Reshaping a nanobody against a Vibrio DUF4314 protein

The target is a small DUF4314 domain-containing protein from the Vibrio harveyi group. Its binding site spans a helical stretch near the N-terminus, a strand near the C-terminus and neighbouring loops.

Target sequence: MKIEGMPSQFKVNMVKNSFPEGTRIEMLSMQNDPDPIPTGTKGTVKSVDDMGTLLMSWDNGRTLGVCVLEGDEVKII

Starting nanobody: QVKLQESGGGLVQPGGSLRLSCASSVPIFIFDFMGWYRQAPGKQRELVAGISEGGGTDYADSVKGRFTISRDDAKNTVFLQMNSLTTEDTAVYYCNALALNVPPAKDYWGQGTQVTVSS

Predicted complex (target, then binder):
């Protein structure tokens, strides 16, 4: 993991503050995964890691994380 | 569609100053974060300066005291004032905006503007 390519802690903290545990979200776009969460799928945020990844419990049973800082798009519902 | 357009880059001598602008096609209050990243040849992209919707700022250690980020919500523009430039500031500078609380929650990037500090 290259330190200079890491998201800033400032920006990661903003993601953490916007997506507390229990936040409900809807997937809008996931372009960089071979098996993306389908658009319209709803889920619950479990936590946000130190890379800014949303750790998820999707309503369809999947757990694939969301990287809003790497091009994934969601909305809070 | 959100578009970010950088301007103000160019060639400057060491010790000189430049002011970068990033104009947004949408009101900037929708972004939780706006900021500037830079990438020098052969190096990873790094944060230079960021400003939150609430006005909090963050700077890379290498630019503190020399660079100032500011925002003008009426003009939908974020600025980077760069003073006391050195050759180590030479890079492509990218505008970045992050929307989290206004759909879609998404990270946006400009095309970049070249800053070259050379004698």
């Amino acid at each position: 993991m290259k330190i200079e390519g890491m998201p800033s802690q400032f920006k990661v903290n903003m993601v953490k503050n916007s997506f507390p545990e229990g936040t409900r979200i809807e997937m809008l776009s996931m372009q960089n995964d071979p098996d993306p969460i389908p658009t319209g799928t709803k889920g619950t945020v479990k936590s946000v890691d130190d890379m800014g990844t949303l750790l998820m419990s999707w309503d369809n049973g999947r757990t694939l994380g969301v990287c809003v800082l790497e091009g994934d798009e969601v909305k809070i519902i | 569609q959100v578009k970010l357009q950088e301007s103000g880059g160019g060639l400057v001598q060491p010790g000189g100053s430049l002011r970068l602008s990033c104009a947004s096609s949408v009101p900037i209050f929708i972004f939780d974060f706006m900021g500037w990243y830079r990438q020098a040849p052969g190096k990873q992209r790094e944060l230079v300066a960021g400003i939150s919707e609430g006005g909090g700022t963050d700077y890379a250690d290498s630019v503190k005291g020399r660079f100032t980020i500011s925002r003008d919500d009426a003009k939908n523009t974020v600025f980077l004032q760069m003073n006391s430039l050195t050759t180590e500031d030479t890079a492509v500078y990218y505008c970045n905006a992050l929307a989290l609380n206004v759909p879609p929650a998404k990270d946006y990037w400009g095309q970049g503007t070249q800053v070259t500090v050379s004698s």

Residues are numbered sequentially along each chain, not by an antibody scheme. The target's helix presents Phe10, Lys11, Met14, Val15 and Ser18, and its strand presents Glu73, Val74 and Lys75. The nanobody's CDR1 and CDR2 loops meet the helix, while CDR3 reaches both helix and strand. All structures and binding changes here are computed, not measured in the lab. Each mutant makes one swap in the working design, meaning the best design so far.

1. Problem: Ser52 in the binder's CDR2 only grazes the target's Phe10 and Met14. What does Ser52 to Thr do? Solution: The prediction hardly moves, so Ser stays. Thr rests against Phe10, while binder Gln44 loses its contact with target Glu4 and binder Asn101 loses its hydrogen bond to target Ser18.

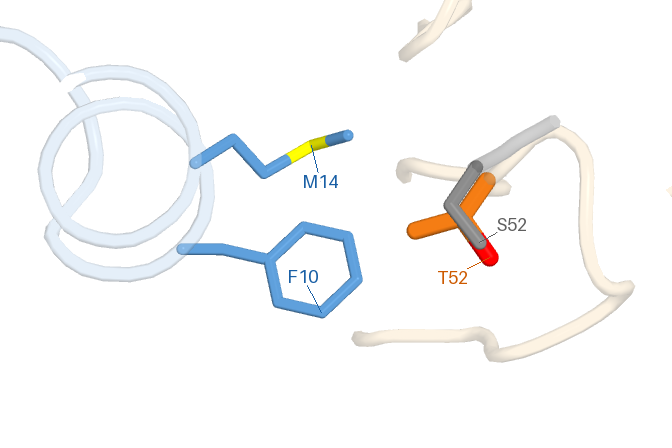
Ser52 to Thr, with the old side chain gray, the new one orange, and target Phe10 and Met14 blue. In every panel, a dashed line is a polar contact in that particular model; the text goes by what most predictions agree on, which may be fewer bonds.

2. Problem: Pro104 in CDR3 lightly brushes the target's Leu28, Glu73 and Val74. How does Pro104 to Tyr fare? Solution: It comes out behind in the prediction, with no reliable placement on the target. Proline's rigid ring may help shape the loop, though there are no trustworthy new contacts to confirm this.

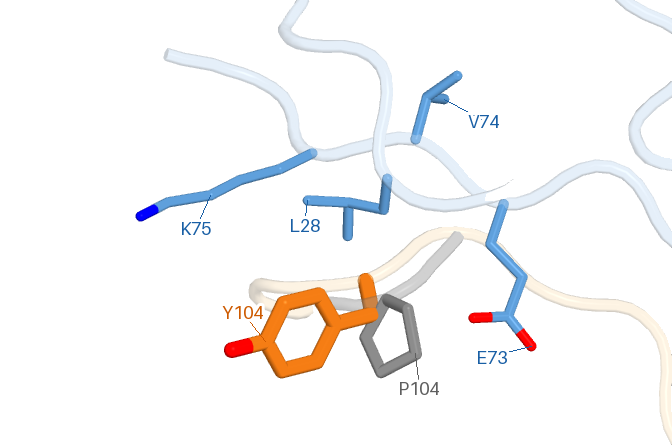
Pro104 to Tyr beside target Leu28, Glu73, Val74 and Lys75.

3. Problem: Asp107 in CDR3 forms a salt bridge with target Lys11 and lies against target Leu69. What follows from Asp107 to Ile? Solution: Predicted affinity falls, and the binding arrangement becomes uncertain. Ile is hydrophobic like the neighbouring leucine, but it cannot pair with lysine's positive charge, which is the likely cost.

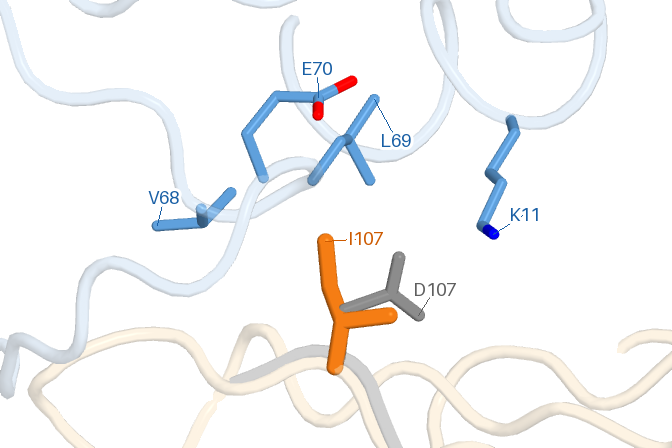
Asp107 to Ile, laid onto the earlier design's pose, with target Lys11, Val68, Leu69 and Glu70.

4. Problem: Asn101 in CDR3 hydrogen-bonds to target Ser18. Does Asn101 to His change anything? Solution: The predicted effect is neutral, and Asn stays. His finds no lasting partner on the target, and binder Gln44 leaves target Glu4, so neither lost contact seems essential.

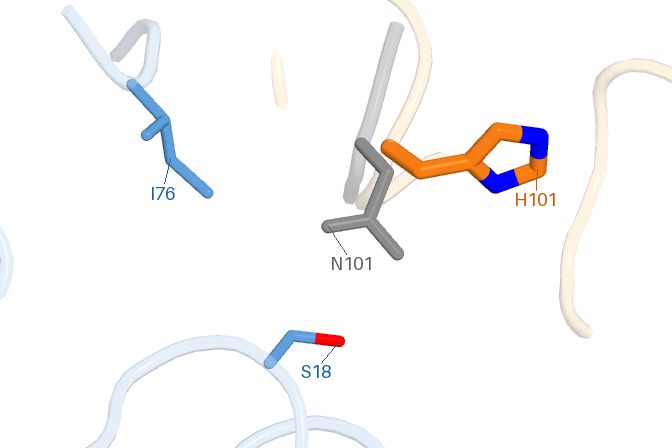
Asn101 to His near target Ser18 and Ile76.

5. Problem: Binder Asp107 still pairs with target Lys11 and touches Leu69. What about Asp107 to Ala? Solution: This mutant is a poorer predicted binder and has no dependable pose. Both a small and a bulky uncharged replacement lose ground, which points to the missing carboxylate more than to size.

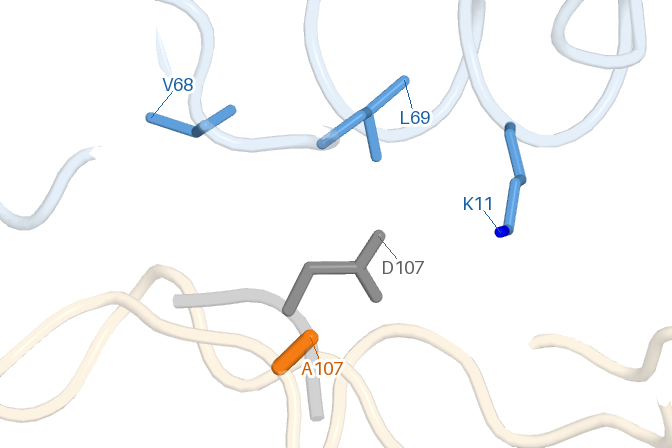
Asp107 to Ala with target Lys11, Val68 and Leu69.

6. Problem: Binder Asn101 offers its amide to target Ser18. How does Asn101 to Ser compare? Solution: It is level with the working design in the prediction and is not kept. Ser makes no persistent target contact either, again suggesting that this hydrogen bond is dispensable.

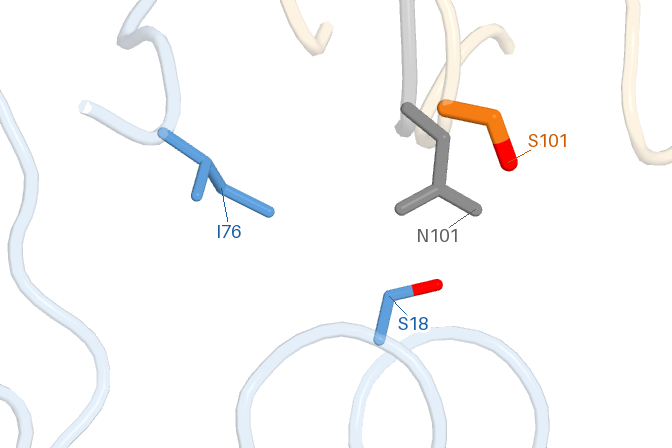
Asn101 to Ser near target Ser18 and Ile76.

7. Problem: Thr57 in CDR2 has no regular contact with the target. What comes of Thr57 to Phe? Solution: Predicted affinity is about the same, so Thr remains. The ring also finds no steady partner, and the links from binder Gln44 and Asn101 to target Glu4 and Ser18 drop out. A hydrophobic group probably adds little with nothing to bury against.

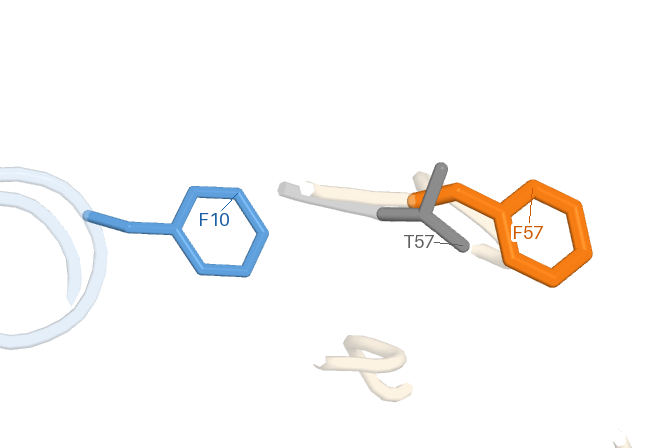
Thr57 to Phe, shown with target Phe10.

8. Problem: Asn96 in CDR3 hydrogen-bonds to target Lys11. What is the effect of Asn96 to Asp? Solution: The predicted effect is positive, and this becomes the working design. The hydrogen bond turns into a salt bridge, although binder Asn101 lets go of target Ser18. Asp has nearly the shape of Asn, so the gain likely comes from giving Lys11 a second negative partner alongside binder Asp107.

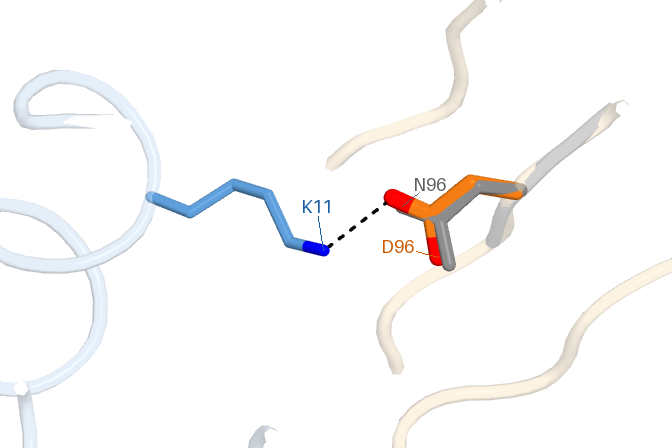
Asn96 to Asp beside target Lys11.

9. Problem: Phe33 in CDR1 presses against the target's Phe10, Lys11 and Met14. Where does Phe33 to Ser lead? Solution: Predicted affinity rises sharply, and Ser33 joins Asp96 in the working design. Ser still touches Phe10 and Met14 but no longer Lys11. Binder Asp32 gains a hydrogen bond to target Ser18, and framework Tyr37 both contacts and hydrogen-bonds to target Ser8. Removing the ring may let the helix settle more closely against the nanobody.

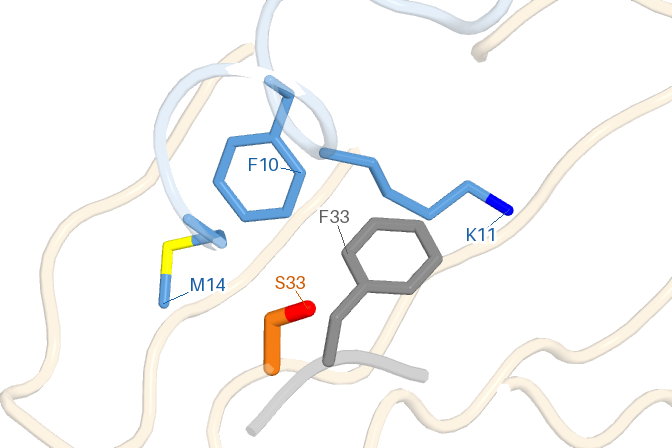
Phe33 to Ser with target Phe10, Lys11 and Met14.

10. Problem: Leu98 in CDR3 nestles against target Lys11 and Leu69. How does Leu98 to Tyr do? Solution: It comes out far behind in the prediction, and no convincing complex emerges. The longer, polar-tipped ring probably does not fit a space that suits leucine.

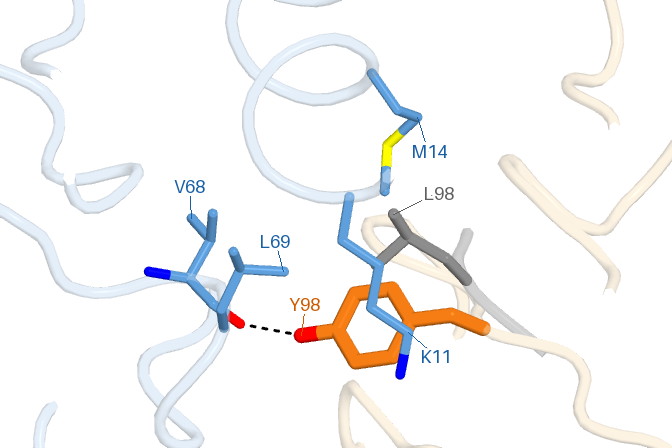
Leu98 to Tyr among target Lys11, Met14, Val68 and Leu69.

11. Problem: Binder Asp96 now lies against target Lys11 as well as forming the salt bridge. What does Asp96 to Asn do with Ser33 in place? Solution: Predicted affinity falls steeply, so Asp stays. The neutral amide only skims Lys11, supporting the idea that charge matters here whether binder position 33 is Phe or Ser.

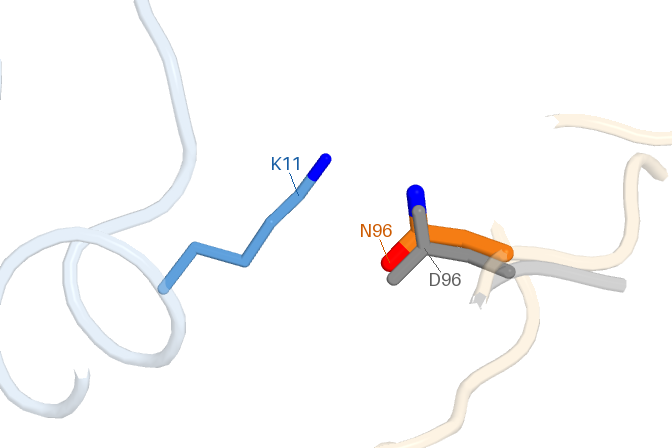
Asp96 to Asn beside target Lys11.

12. Problem: Pro103 in CDR3 rests on target Lys75. What happens with Pro103 to Tyr? Solution: The mutant is a much poorer predicted binder. Tyr keeps Lys75 and adds target Leu28, and binder Gln44 reaches target Gly5. However, binder Asp32, Arg45 and Ser52 lose target Ser18, Met1 and Met14, respectively. Replacing proline may alter the loop and shift how the whole nanobody sits.

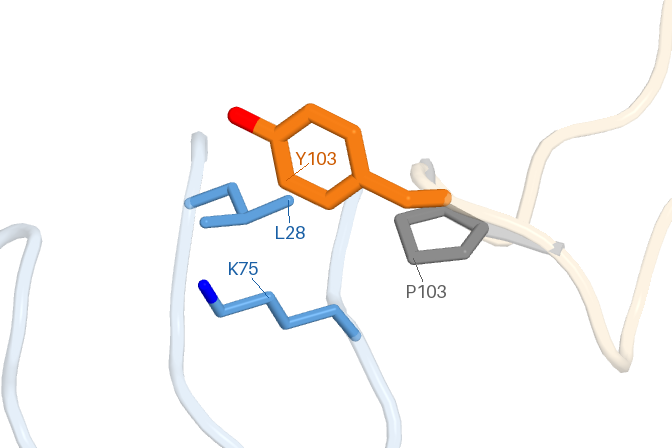
Pro103 to Tyr with target Leu28 and Lys75.

13. Problem: Binder Ser33 touches target Phe10 and Met14. Does Ser33 to Ala make a difference? Solution: The two are about even in the prediction, and Ser is retained. Ala keeps both contacts, suggesting that small size matters more than the hydroxyl. Binder Asp32 and Arg45 lose target Ser18 and Met1 at no evident cost.

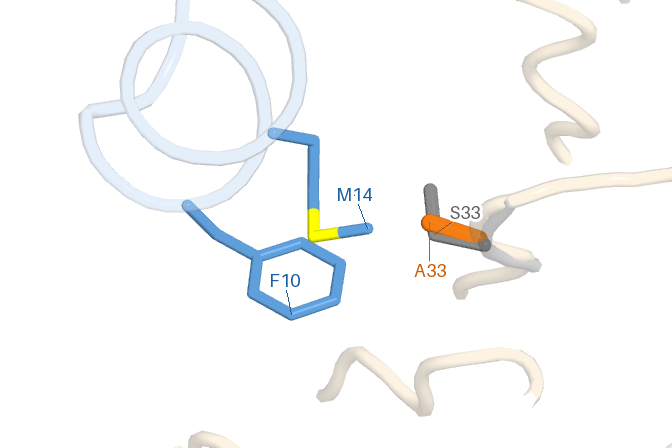
Ser33 to Ala beside target Phe10 and Met14.

14. Problem: Asp58 in CDR2 lies against target Phe10. What does Asp58 to Tyr bring? Solution: The predicted effect is strongly negative. Tyr still meets Phe10, and binder Pro104 gains target Glu73, but binder Asp32, Arg45 and Ser52 lose the same contacts as in mutant 12. The ring may crowd CDR2 away from the helix, or the lost charge may matter.

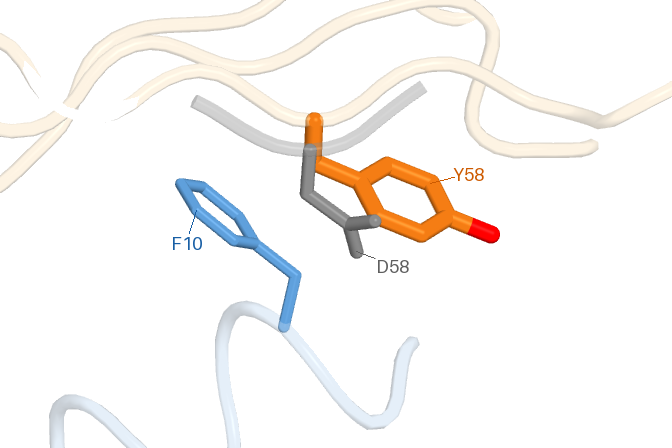
Asp58 to Tyr next to target Phe10.

15. Problem: Binder Ser33 remains against target Phe10 and Met14. How does Ser33 to Leu turn out? Solution: It scores far below the working design in the prediction. Leu touches both and also target Lys11, as Phe did. Binder Asp96 loses its close packing with Lys11, and binder Asp32 and Ser52 lose target Ser18 and Met14. Bulk here probably disturbs the fit around the lysine.

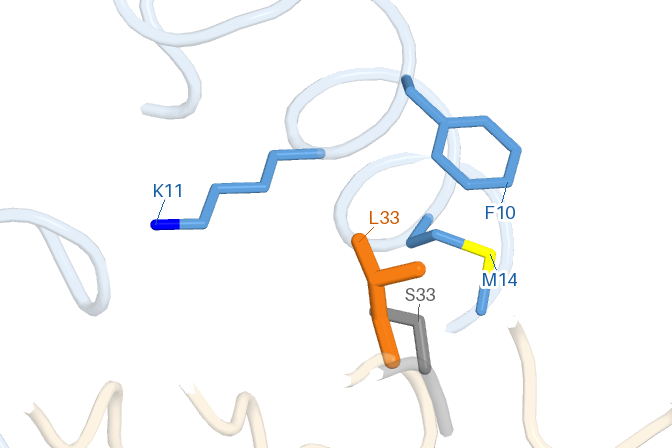
Ser33 to Leu with target Phe10, Lys11 and Met14.

16. Problem: Lys106 in CDR3 lies along target Glu73 and forms a salt bridge with it. What about Lys106 to Arg? Solution: Predicted affinity falls, and Lys stays. Arg preserves both interactions. Binder Gln44 and Pro104 gain target Gly5 and Glu73, and the only losses are those tolerated in mutant 13, so the contacts do not explain the drop.

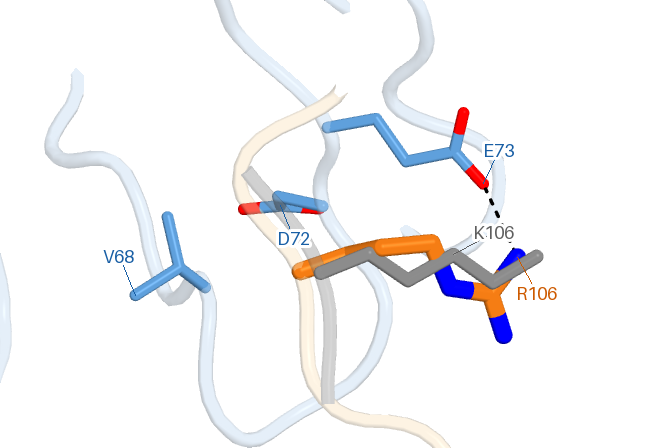
Lys106 to Arg near target Val68, Asp72 and Glu73.

17. Problem: Binder Ser52 now sits against target Met14. What does Ser52 to Thr do alongside Ser33 and Asp96? Solution: It comes out ahead in the prediction and is carried forward. Thr touches both Phe10 and Met14 on the target, although binder Asp32 loses target Ser18 and binder Arg45 loses target Met1 and Ile3. In mutant 1, Thr engages only Phe10, so the intervening swaps may position its extra methyl group to cover more of this hydrophobic patch.

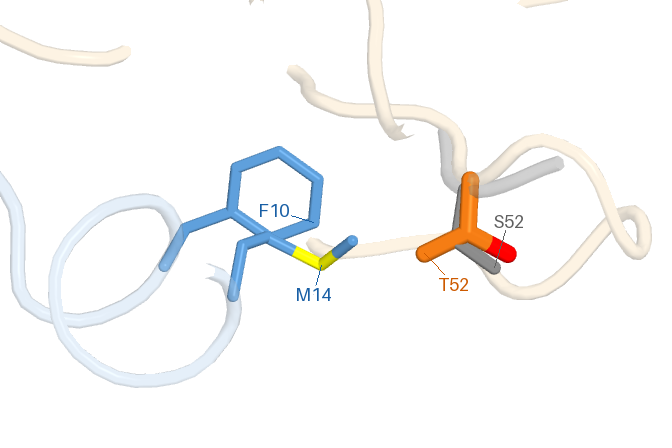
Ser52 to Thr beside target Phe10 and Met14.

The best design combines Phe33 to Ser, Ser52 to Thr and Asn96 to Asp. It is a far better predicted binder than the start, with a confidently modelled interface.

Final sequence: QVKLQESGGGLVQPGGSLRLSCASSVPIFIFDSMGWYRQAPGKQRELVAGITEGGGTDYADSVKGRFTISRDDAKNTVFLQMNSLTTEDTAVYYCDALALNVPPAKDYWGQGTQVTVSS

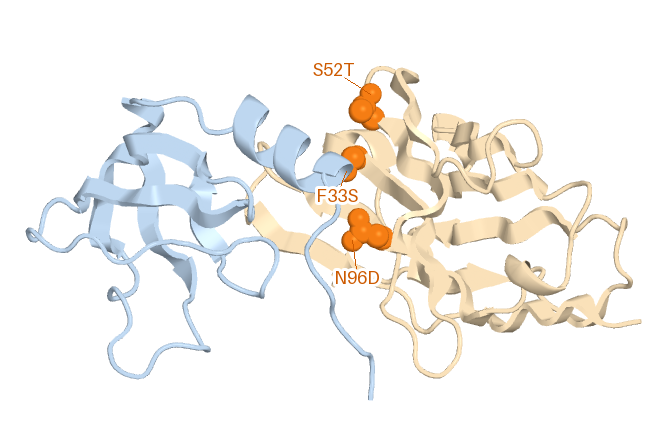
The whole final complex, with the target pale blue, the binder pale orange and the side chains that differ from the start as orange spheres.

The predictions favor a binder that surrounds target Lys11 with negative charge from Asp96 and Asp107, with Leu98 fitted alongside. Against target Phe10 and Met14, they favor compact side chains: Ser or Ala at binder position 33, Asp at 58, and Thr at 52 once Ser33 and Asp96 are present. Along the target's strand, they favor keeping binder Pro103 and Pro104, with Lys106 rather than Arg facing target Glu73.

The final model also has binder Leu100 covering target Met14, Val15, Ser18 and Phe19, framework Tyr37 and Leu47 meeting target Ser8, and a backbone hydrogen bond from binder Ala105 to target Val74, though no swap tests these. The predictions argue against removing either acidic partner of Lys11, adding bulk at position 33, or placing Tyr at 58, 98, 103 or 104.